# A minibinder against a Paenibacillaceae class II aldolase/adducin family protein

The target is a class II aldolase/adducin family protein from Paenibacillaceae.

Target sequence: MEPEDLVLVREGSVEQGKQPSRSVLLHRAIYAQQPHVGSVLVAHSPYTMAFALTDRPFESKTIPEAYILLRGMPKLPFESVYASAEETAARFAPDVPLALVENNCVIATGSSLLNAFDRLEVAEYSAKSIIEAANLGAIVHMDDDSIRDIERAFGL

Starting binder sequence: MSLRDFLSDDDIRSLEIISKAGDYILRLFFKDGSSKSKRFKSKTKSFVEDAEEFMEEVEKAIEEILQ

Predicted complex (target, then binder):
């Protein structure tokens, strides 16, 4: 018998031997609470995940693009995907599009699936830059004046 | 067909890409509340190490789900 590569799951139904993903509850909660969100992406992007696997804070004051997108990104407890969907969904906002979940995943939201994916790419390349730069020494962060200029220029 | 074409599909609401036992599981969630998944093996060990190769593998998996 050839392995079945595809599984069809409908909302509120279960086929024999198949169970609905617990993450569906989280996706629904985000859409219900966050009307600006059109799509939710959950991923194991490896460089971003390193910050979900360690106590290292995700420092966004590195380059303008990282600051604009990632300045409010929270790190949530492991169970946030399964046990606390409503509380987890409440952590998202128009200015908080991404979250890390400890020992679990990265969640990216967007107005569309393409937008959510583009945001995840920014997070991943930012994480890679931070990790690689640490091998060269201490990271030089943007100063407060530069941050203020960015905030003014982009209406933050 | 490119990843951007799939990601712009109005029928797809969300997507998961999760590593499991050395492979990846791609799951698509559709606006009608259904989902489909496909397990695939990646030639790269890291999304960032060879992003183009990984994205091609993801695109192939999406195409197979949508066929």

All structures and effects on binding described here come from computational prediction, and none has been measured at the bench.

## The binder's strands and target His27

The first design carries the binder edits p.Arg13Lys/p.Phe29Tyr, and its predicted affinity is lower than that of the starting binder, the current lead. In the lead, binder Arg13 rests on target Tyr31 and hydrogen-bonds through its backbone to target Tyr31 and Ser39, while binder Phe29 covers target Val24 and His27. The variant cannot be placed reliably, so either the lost guanidinium group or the added hydroxyl could be responsible.

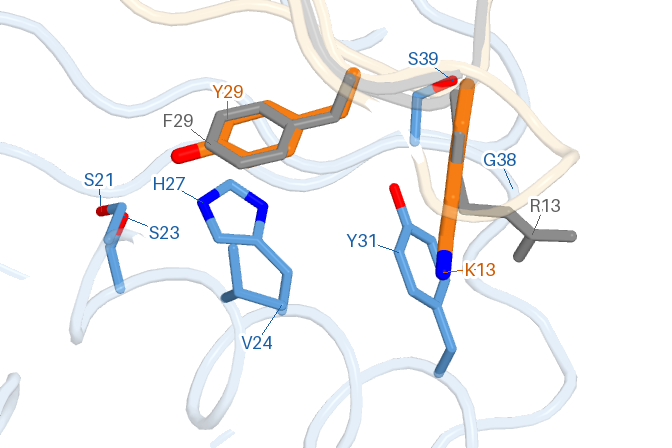
The p.Arg13Lys/p.Phe29Tyr variant is overlaid on the earlier pose near target Val24, His27, Tyr31 and Ser39, with old side chains gray, new ones orange and target residues blue. These views use one predicted model apiece and draw its polar contacts as dashes; the text follows the consensus of the predictions, so the two can differ.

With p.Ser19Lys, predicted affinity is essentially unchanged. Binder Ser19, on strand 1, hydrogen-bonds to target His44 through both backbone and side chain. The lysine variant's binding geometry is uncertain, so the fate of these bonds is unknown, and the serine stays.

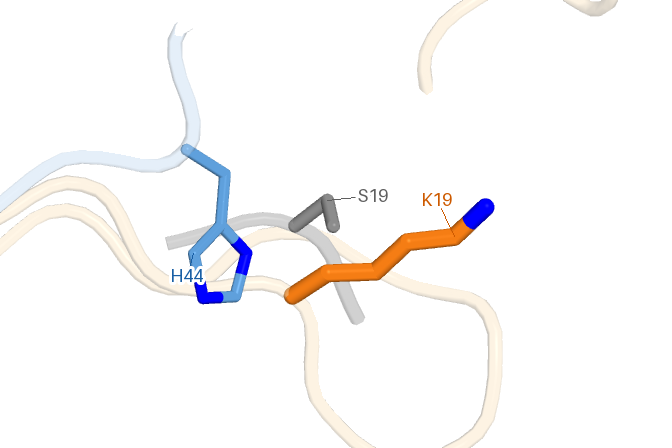
The site of p.Ser19Lys is shown with target His44.

The triple edit p.Leu7Ile/p.Ser14Val/p.Glu16Thr is predicted to destabilize the complex. Binder Leu7, in helix 1, lies against target Leu113 and Leu114. On strand 1, binder Ser14 hydrogen-bonds to target His27, and binder Glu16 to target Ser23 and His27. Valine has no hydroxyl and threonine lacks glutamate's reach, so lost polar contacts are a plausible cause, though no dependable structure confirms this.

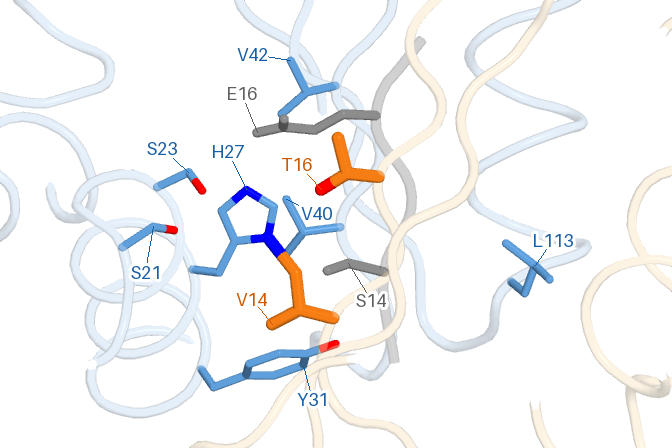
The edits p.Ser14Val and p.Glu16Thr appear near target Ser23, His27, Val40 and Val42.

Predicted affinity is also lower for p.Phe29Ala. A methyl group on strand 2 cannot cover target Val24 and His27 as the phenyl ring does. Although the variant's placement is unresolved, this isolated edit suggests that the ring supplies useful packing. The starting binder remains the current lead.

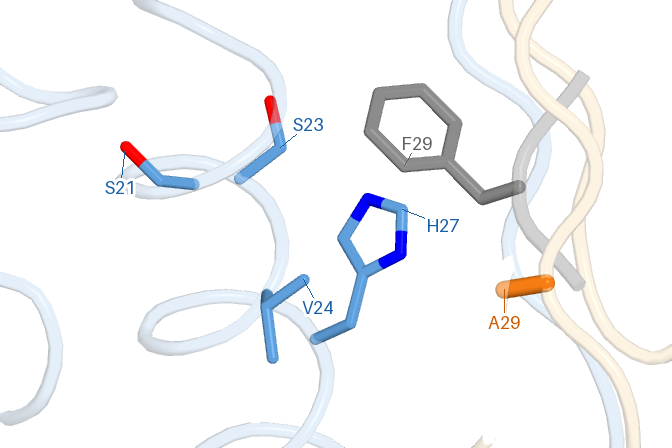
The edit p.Phe29Ala is shown beside target Val24 and His27.

## The strand pairing and the loop near target Pro46

The pair p.Ile17Leu/p.Lys45Tyr is predicted to stabilize the complex and becomes the current lead. Binder Leu17 keeps the backbone hydrogen bonds that isoleucine makes with target Val42 and His44. In the binder's loop, Lys45 has no persistent partner, whereas Tyr45 grazes target Pro46. Elsewhere, binder Arg4 gains salt bridges to target Asp118 and Glu121. The benefit may therefore be partly indirect, and it cannot be assigned to either edit.

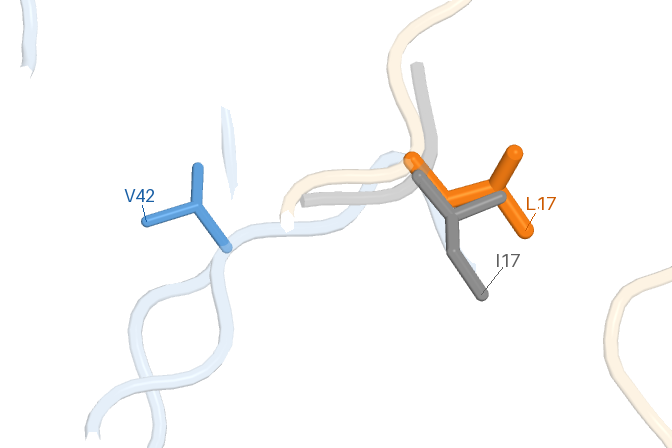
The edit p.Ile17Leu is drawn with target Val42.

Editing the same strand position again, p.Leu17Glu gives lower predicted affinity and no trustworthy binding geometry. Isoleucine and leucine both support the backbone pairing with target Val42 and His44. A carboxylate is costly to remove from water, which may be why glutamate suits this position less well than either hydrocarbon side chain. Leu17 is retained.

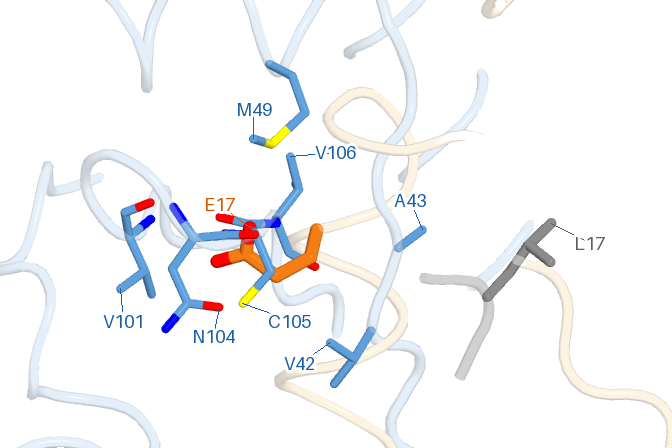
The p.Leu17Glu variant is overlaid on the earlier pose among target Val42, Ala43, Met49, Val101 and Val106.

Predicted affinity is much higher with p.Phe47Leu, which takes over as the current lead. At this loop position, leucine touches the same target residues as phenylalanine: Ser45, Phe117 and Leu120. The binder shifts, however, and its Tyr45 now nestles against target His44 and Ser45 and hydrogen-bonds to the His44 backbone. The smaller, more flexible side chain probably lets the whole loop seat better.

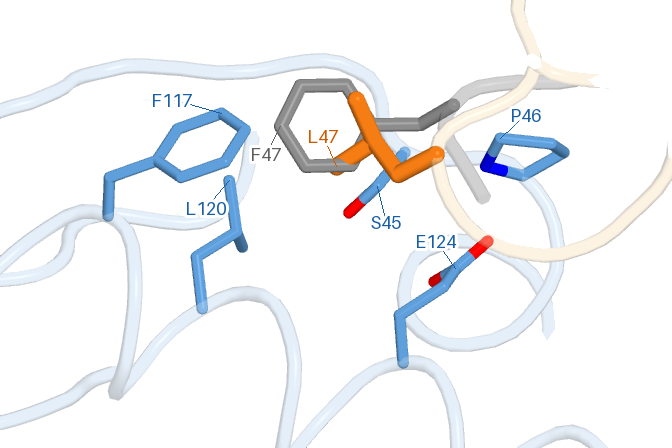
The edit p.Phe47Leu is shown amid target Ser45, Pro46, Phe117, Leu120 and Glu124.

## Target Leu114 and the polar margins

The single edit p.Ser8Glu is predicted to destabilize the complex severely. Binder Ser8, in helix 1, only brushes target Leu114, and so slight a contact does not explain the loss. A larger, charged group may be unwelcome beside this nonpolar surface, but the variant has no reliable structure in which to check.

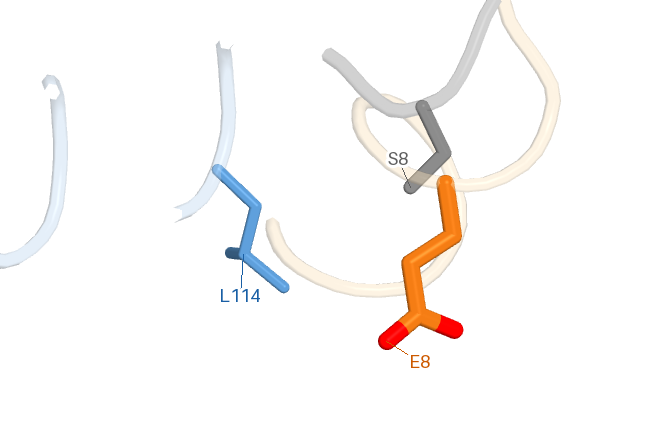
The site of p.Ser8Glu is drawn next to target Leu114.

For p.Arg13Phe/p.Ile18Ser/p.Ser37Val, predicted affinity is far lower. In the current lead, binder Arg13 lies on target Tyr31 and also hydrogen-bonds to the backbone of target Gly38. Binder Ile18 leans on target His44, and binder Ser37, on strand 3, hydrogen-bonds to target Glu15. The edits remove polar groups at positions 13 and 37 and nonpolar bulk at 18. With the binder's placement in doubt, any of these could matter.

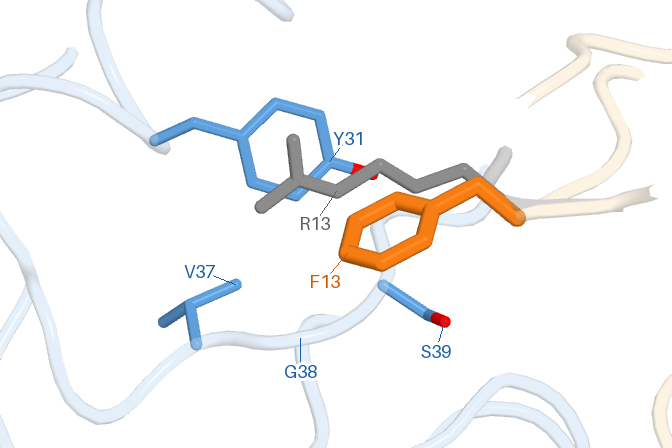
The variant containing p.Arg13Phe is overlaid on the earlier pose near target Tyr31, Val37, Gly38 and Ser39.

A large destabilization of the complex is predicted for p.Ile18Phe/p.Glu49Asp. Binder Phe18 touches target His44 as isoleucine does, but the shorter Asp49 in the loop loses glutamate's salt bridge to target Lys128. The binder also moves: its Met55 reaches target Phe117, while its Arg13 releases target Gly38 and its Tyr45 leaves target His44. These losses may together account for the outcome, and both edits are set aside.

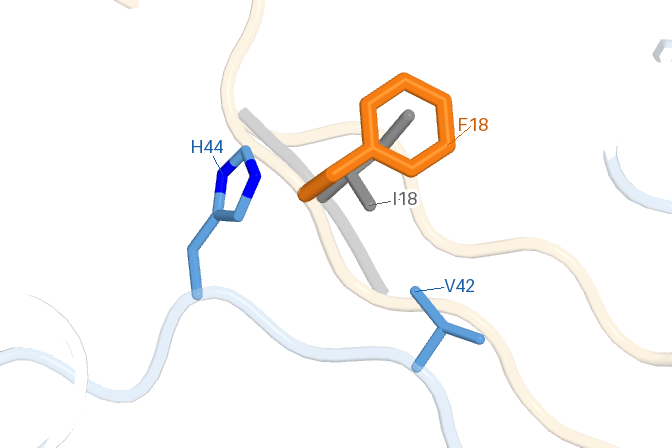
The edit p.Ile18Phe is shown against target Val42 and His44.

The design p.Ser37Ala/p.Glu49Asp has higher predicted affinity and becomes the current lead. Binder Ala37 replaces serine's hydrogen bond to target Glu15 with one between the two backbones. This time binder Asp49 keeps the salt bridge to target Lys128 and adds a hydrogen bond to target Tyr47. It also avoids glutamate's close approach to the like-charged target Glu132. Aspartate can thus fit here, and its effect appears to depend on the accompanying edit.

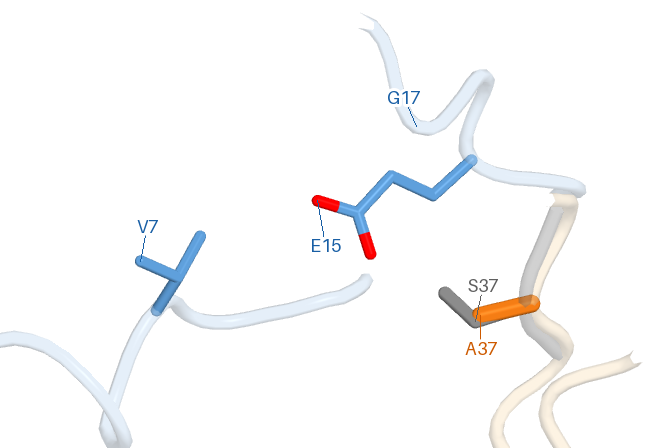
The edit p.Ser37Ala appears with target Val7, Glu15 and Gly17.

## The surface around target Leu113 and Phe117

In helix 2, p.Met55His/p.Val58Met is predicted to stabilize the complex, and both edits pass into the current lead. Neither old side chain holds a lasting contact in the preceding lead. Now binder His55 and Met58 both meet target Phe117, and His55 hydrogen-bonds to target Glu121. Histidine offers a ring and a polar group together, while methionine reaches farther than valine. These gains, with a new backbone bond from binder Leu7 to target Leu114, seem to outweigh the loss of binder Ser14's bond to target His27 and binder Tyr45's contacts with target His44.

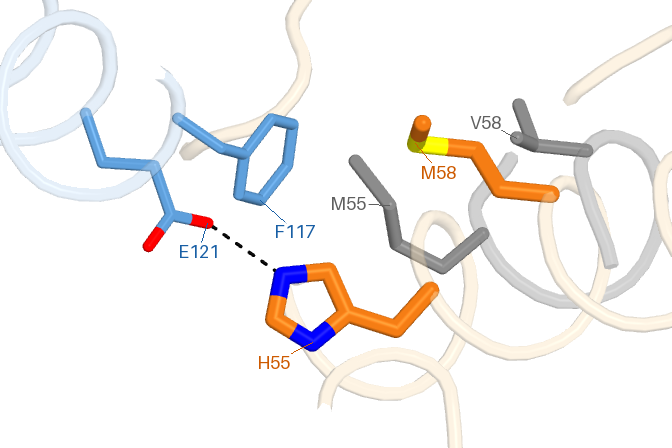
The edits p.Met55His and p.Val58Met are shown with target Phe117 and Glu121.

Predicted affinity is sharply lower with p.Leu15Ile/p.Ser35Glu. Binder Ile15 preserves the strand pairing with target Val40 and Val42 and touches target Leu41 as well as Leu113. On strand 3, however, binder Ser35's backbone bonds to target Gln16 and Gly17 give way to Glu35 contacts with target Pro20 and Ser21. The binder shifts, and its Leu7 loses the backbone bond to target Leu114. This rearrangement may be the cost, although either edit could drive it.

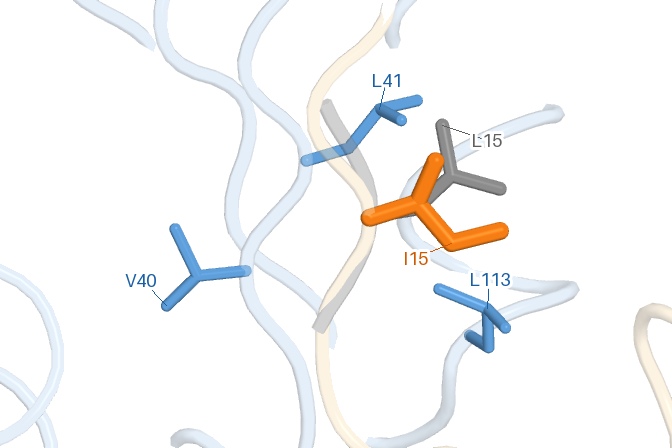
The edit p.Leu15Ile is drawn beside target Val40, Leu41 and Leu113.

The combination p.Arg4Lys/p.Leu7Gly/p.Ala37Arg is predicted to destabilize the complex greatly. In the current lead, binder Arg4 touches target Leu114 and forms a salt bridge with target Asp118, while binder Leu7 spans target Leu113, Leu114 and Phe117. Glycine removes that nonpolar side chain and tends to loosen helices, and arginine adds bulk where binder Ala37 meets the backbone of target Glu15. Both are plausible liabilities, but the variant's position on the target is unresolved.

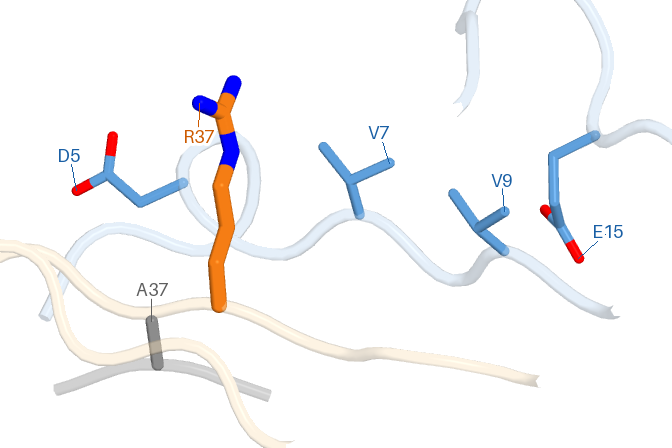
The edit p.Ala37Arg is shown near target Asp5, Val7, Val9 and Glu15.

With p.Leu15Met/p.Ile18Phe/p.Lys38Asn, predicted affinity is higher, and this design becomes the current lead. Binder Met15 keeps the strand pairing and adds target Leu41 to its contact with Leu113. Binder Phe18 spreads over target Val42, Ala43 and His44, where isoleucine reaches only His44. Meanwhile binder Asn38 gives up lysine's contacts with target Gly12, and binder Ser19 loses its side-chain bond to target His44. Broader packing may explain the gain, but Phe18 and an added Leu41 contact have each appeared in poorer designs, so neither is sufficient alone.

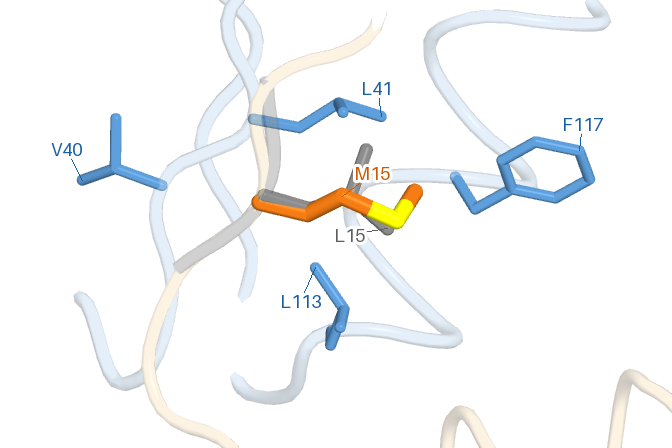
The edit p.Leu15Met appears among target Val40, Leu41, Leu113 and Phe117.

## Strand 2 and the helix contacts

The complex is predicted to be strongly destabilized by p.Arg27Glu/p.Met58Arg. Binder Arg27, on strand 2, skims target Glu15 and Gly17, so glutamate could bring like charges together. Arginine at binder position 58 puts a charge where methionine lies on target Phe117. Both explanations remain tentative because the variant cannot be positioned with confidence.

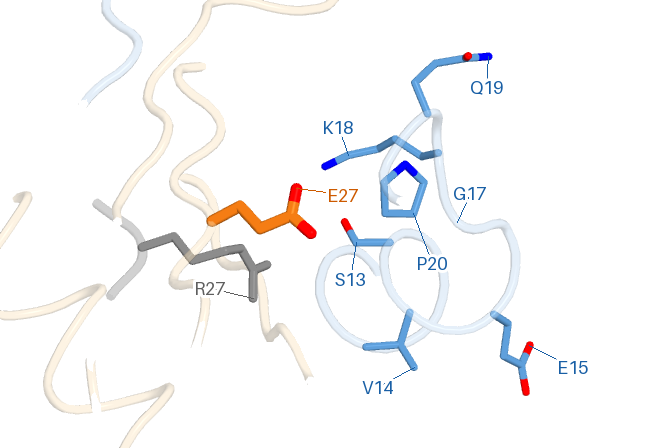
The edit p.Arg27Glu is drawn near target Val14, Glu15, Gly17 and Lys18.

The pair p.Lys20His/p.Arg27Tyr also has much lower predicted affinity. Binder Lys20 and Arg27 lightly touch target Asp5 and Glu15, respectively, and neither replacement finds a stable partner. Binder Ser19 loses its backbone bond to target His44, although binder Ser14 and Glu16 gain hydrogen bonds to target His27. Removing positive charges near target acids may cost more than such faint contacts suggest.

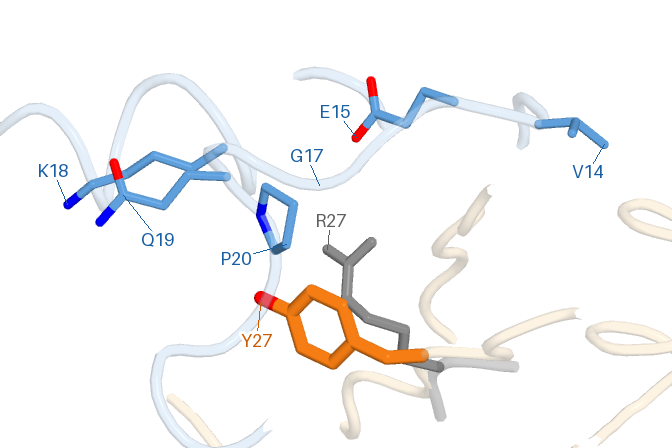
The edit p.Arg27Tyr is shown by target Glu15, Gly17, Lys18 and Pro20.

For p.Leu7Trp/p.Ser19Asn/p.Tyr24Ile, the prediction is a major destabilization of the complex. Binder Trp7 still covers target Leu113, Leu114 and Phe117 but lacks leucine's backbone bond to Leu114. Binder Asn19 engages target His44 more extensively than serine, while binder Ile24 loses tyrosine's glancing contacts with target His44 and Pro46. In helix 1, binder Leu3 leaves target Phe117, and binder Arg4 releases target Leu114 and Asp118. The bulky indole may displace this helix, though the edit is not tested alone.

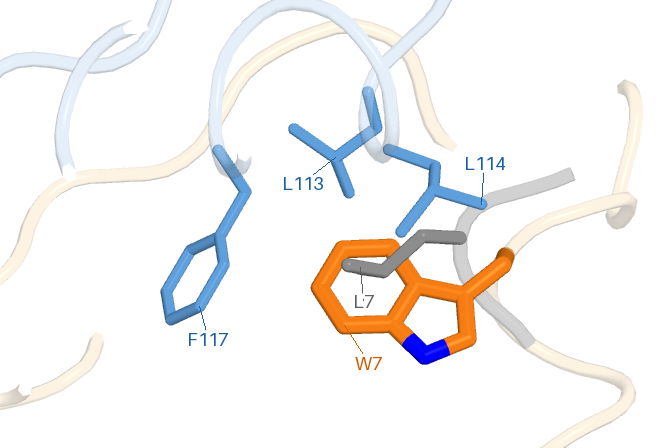
The edit p.Leu7Trp is shown against target Leu113, Leu114 and Phe117.

## What the target asks of a binder

The best design overall carries p.Leu15Met/p.Ile17Leu/p.Ile18Phe/p.Ser37Ala/p.Lys38Asn/p.Lys45Tyr/p.Phe47Leu/p.Glu49Asp/p.Met55His/p.Val58Met. Its predicted affinity is far higher than the starting binder's, and its interface is modelled with confidence.

Final binder sequence: MSLRDFLSDDDIRSMELFSKAGDYILRLFFKDGSSKANRFKSKTYSLVDDAEEFHEEMEKAIEEILQ

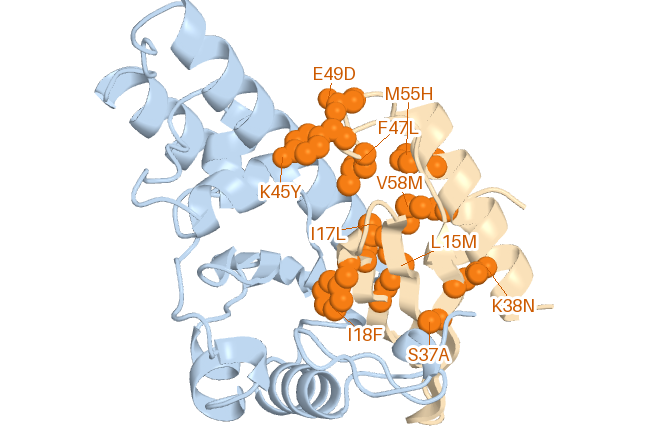
The whole final complex shows the target in pale blue, the binder in pale orange and the side chains that differ from the start as orange spheres.

The predictions favor a binder strand, spanning positions 13 to 19, whose backbone bonds to the target from Ser39 to His44. Nonpolar side chains suit binder positions 15, 17 and 18, with Arg13 alongside target Tyr31 and a phenyl ring at 29 over target Val24 and His27.

Around target Leu113, Leu114 and Phe117, they favor aliphatic side chains at binder positions 3, 7 and 58, flanked by Arg4 for target Asp118 and His55 for target Glu121. In the binder's loop, Leu47 has the clearest individual support, accompanied by Tyr45 and Val48 against target Tyr47 and by Asp49 paired with target Lys128.

The predictions disfavor glutamate at binder positions 8 and 17, alanine at 29 and phenylalanine at 47. Less certainly, since these edits occur only in combinations, they argue against replacing binder Leu7, Arg13 or Ser35, putting bulk at 37, or removing the positive charges at 20 and 27.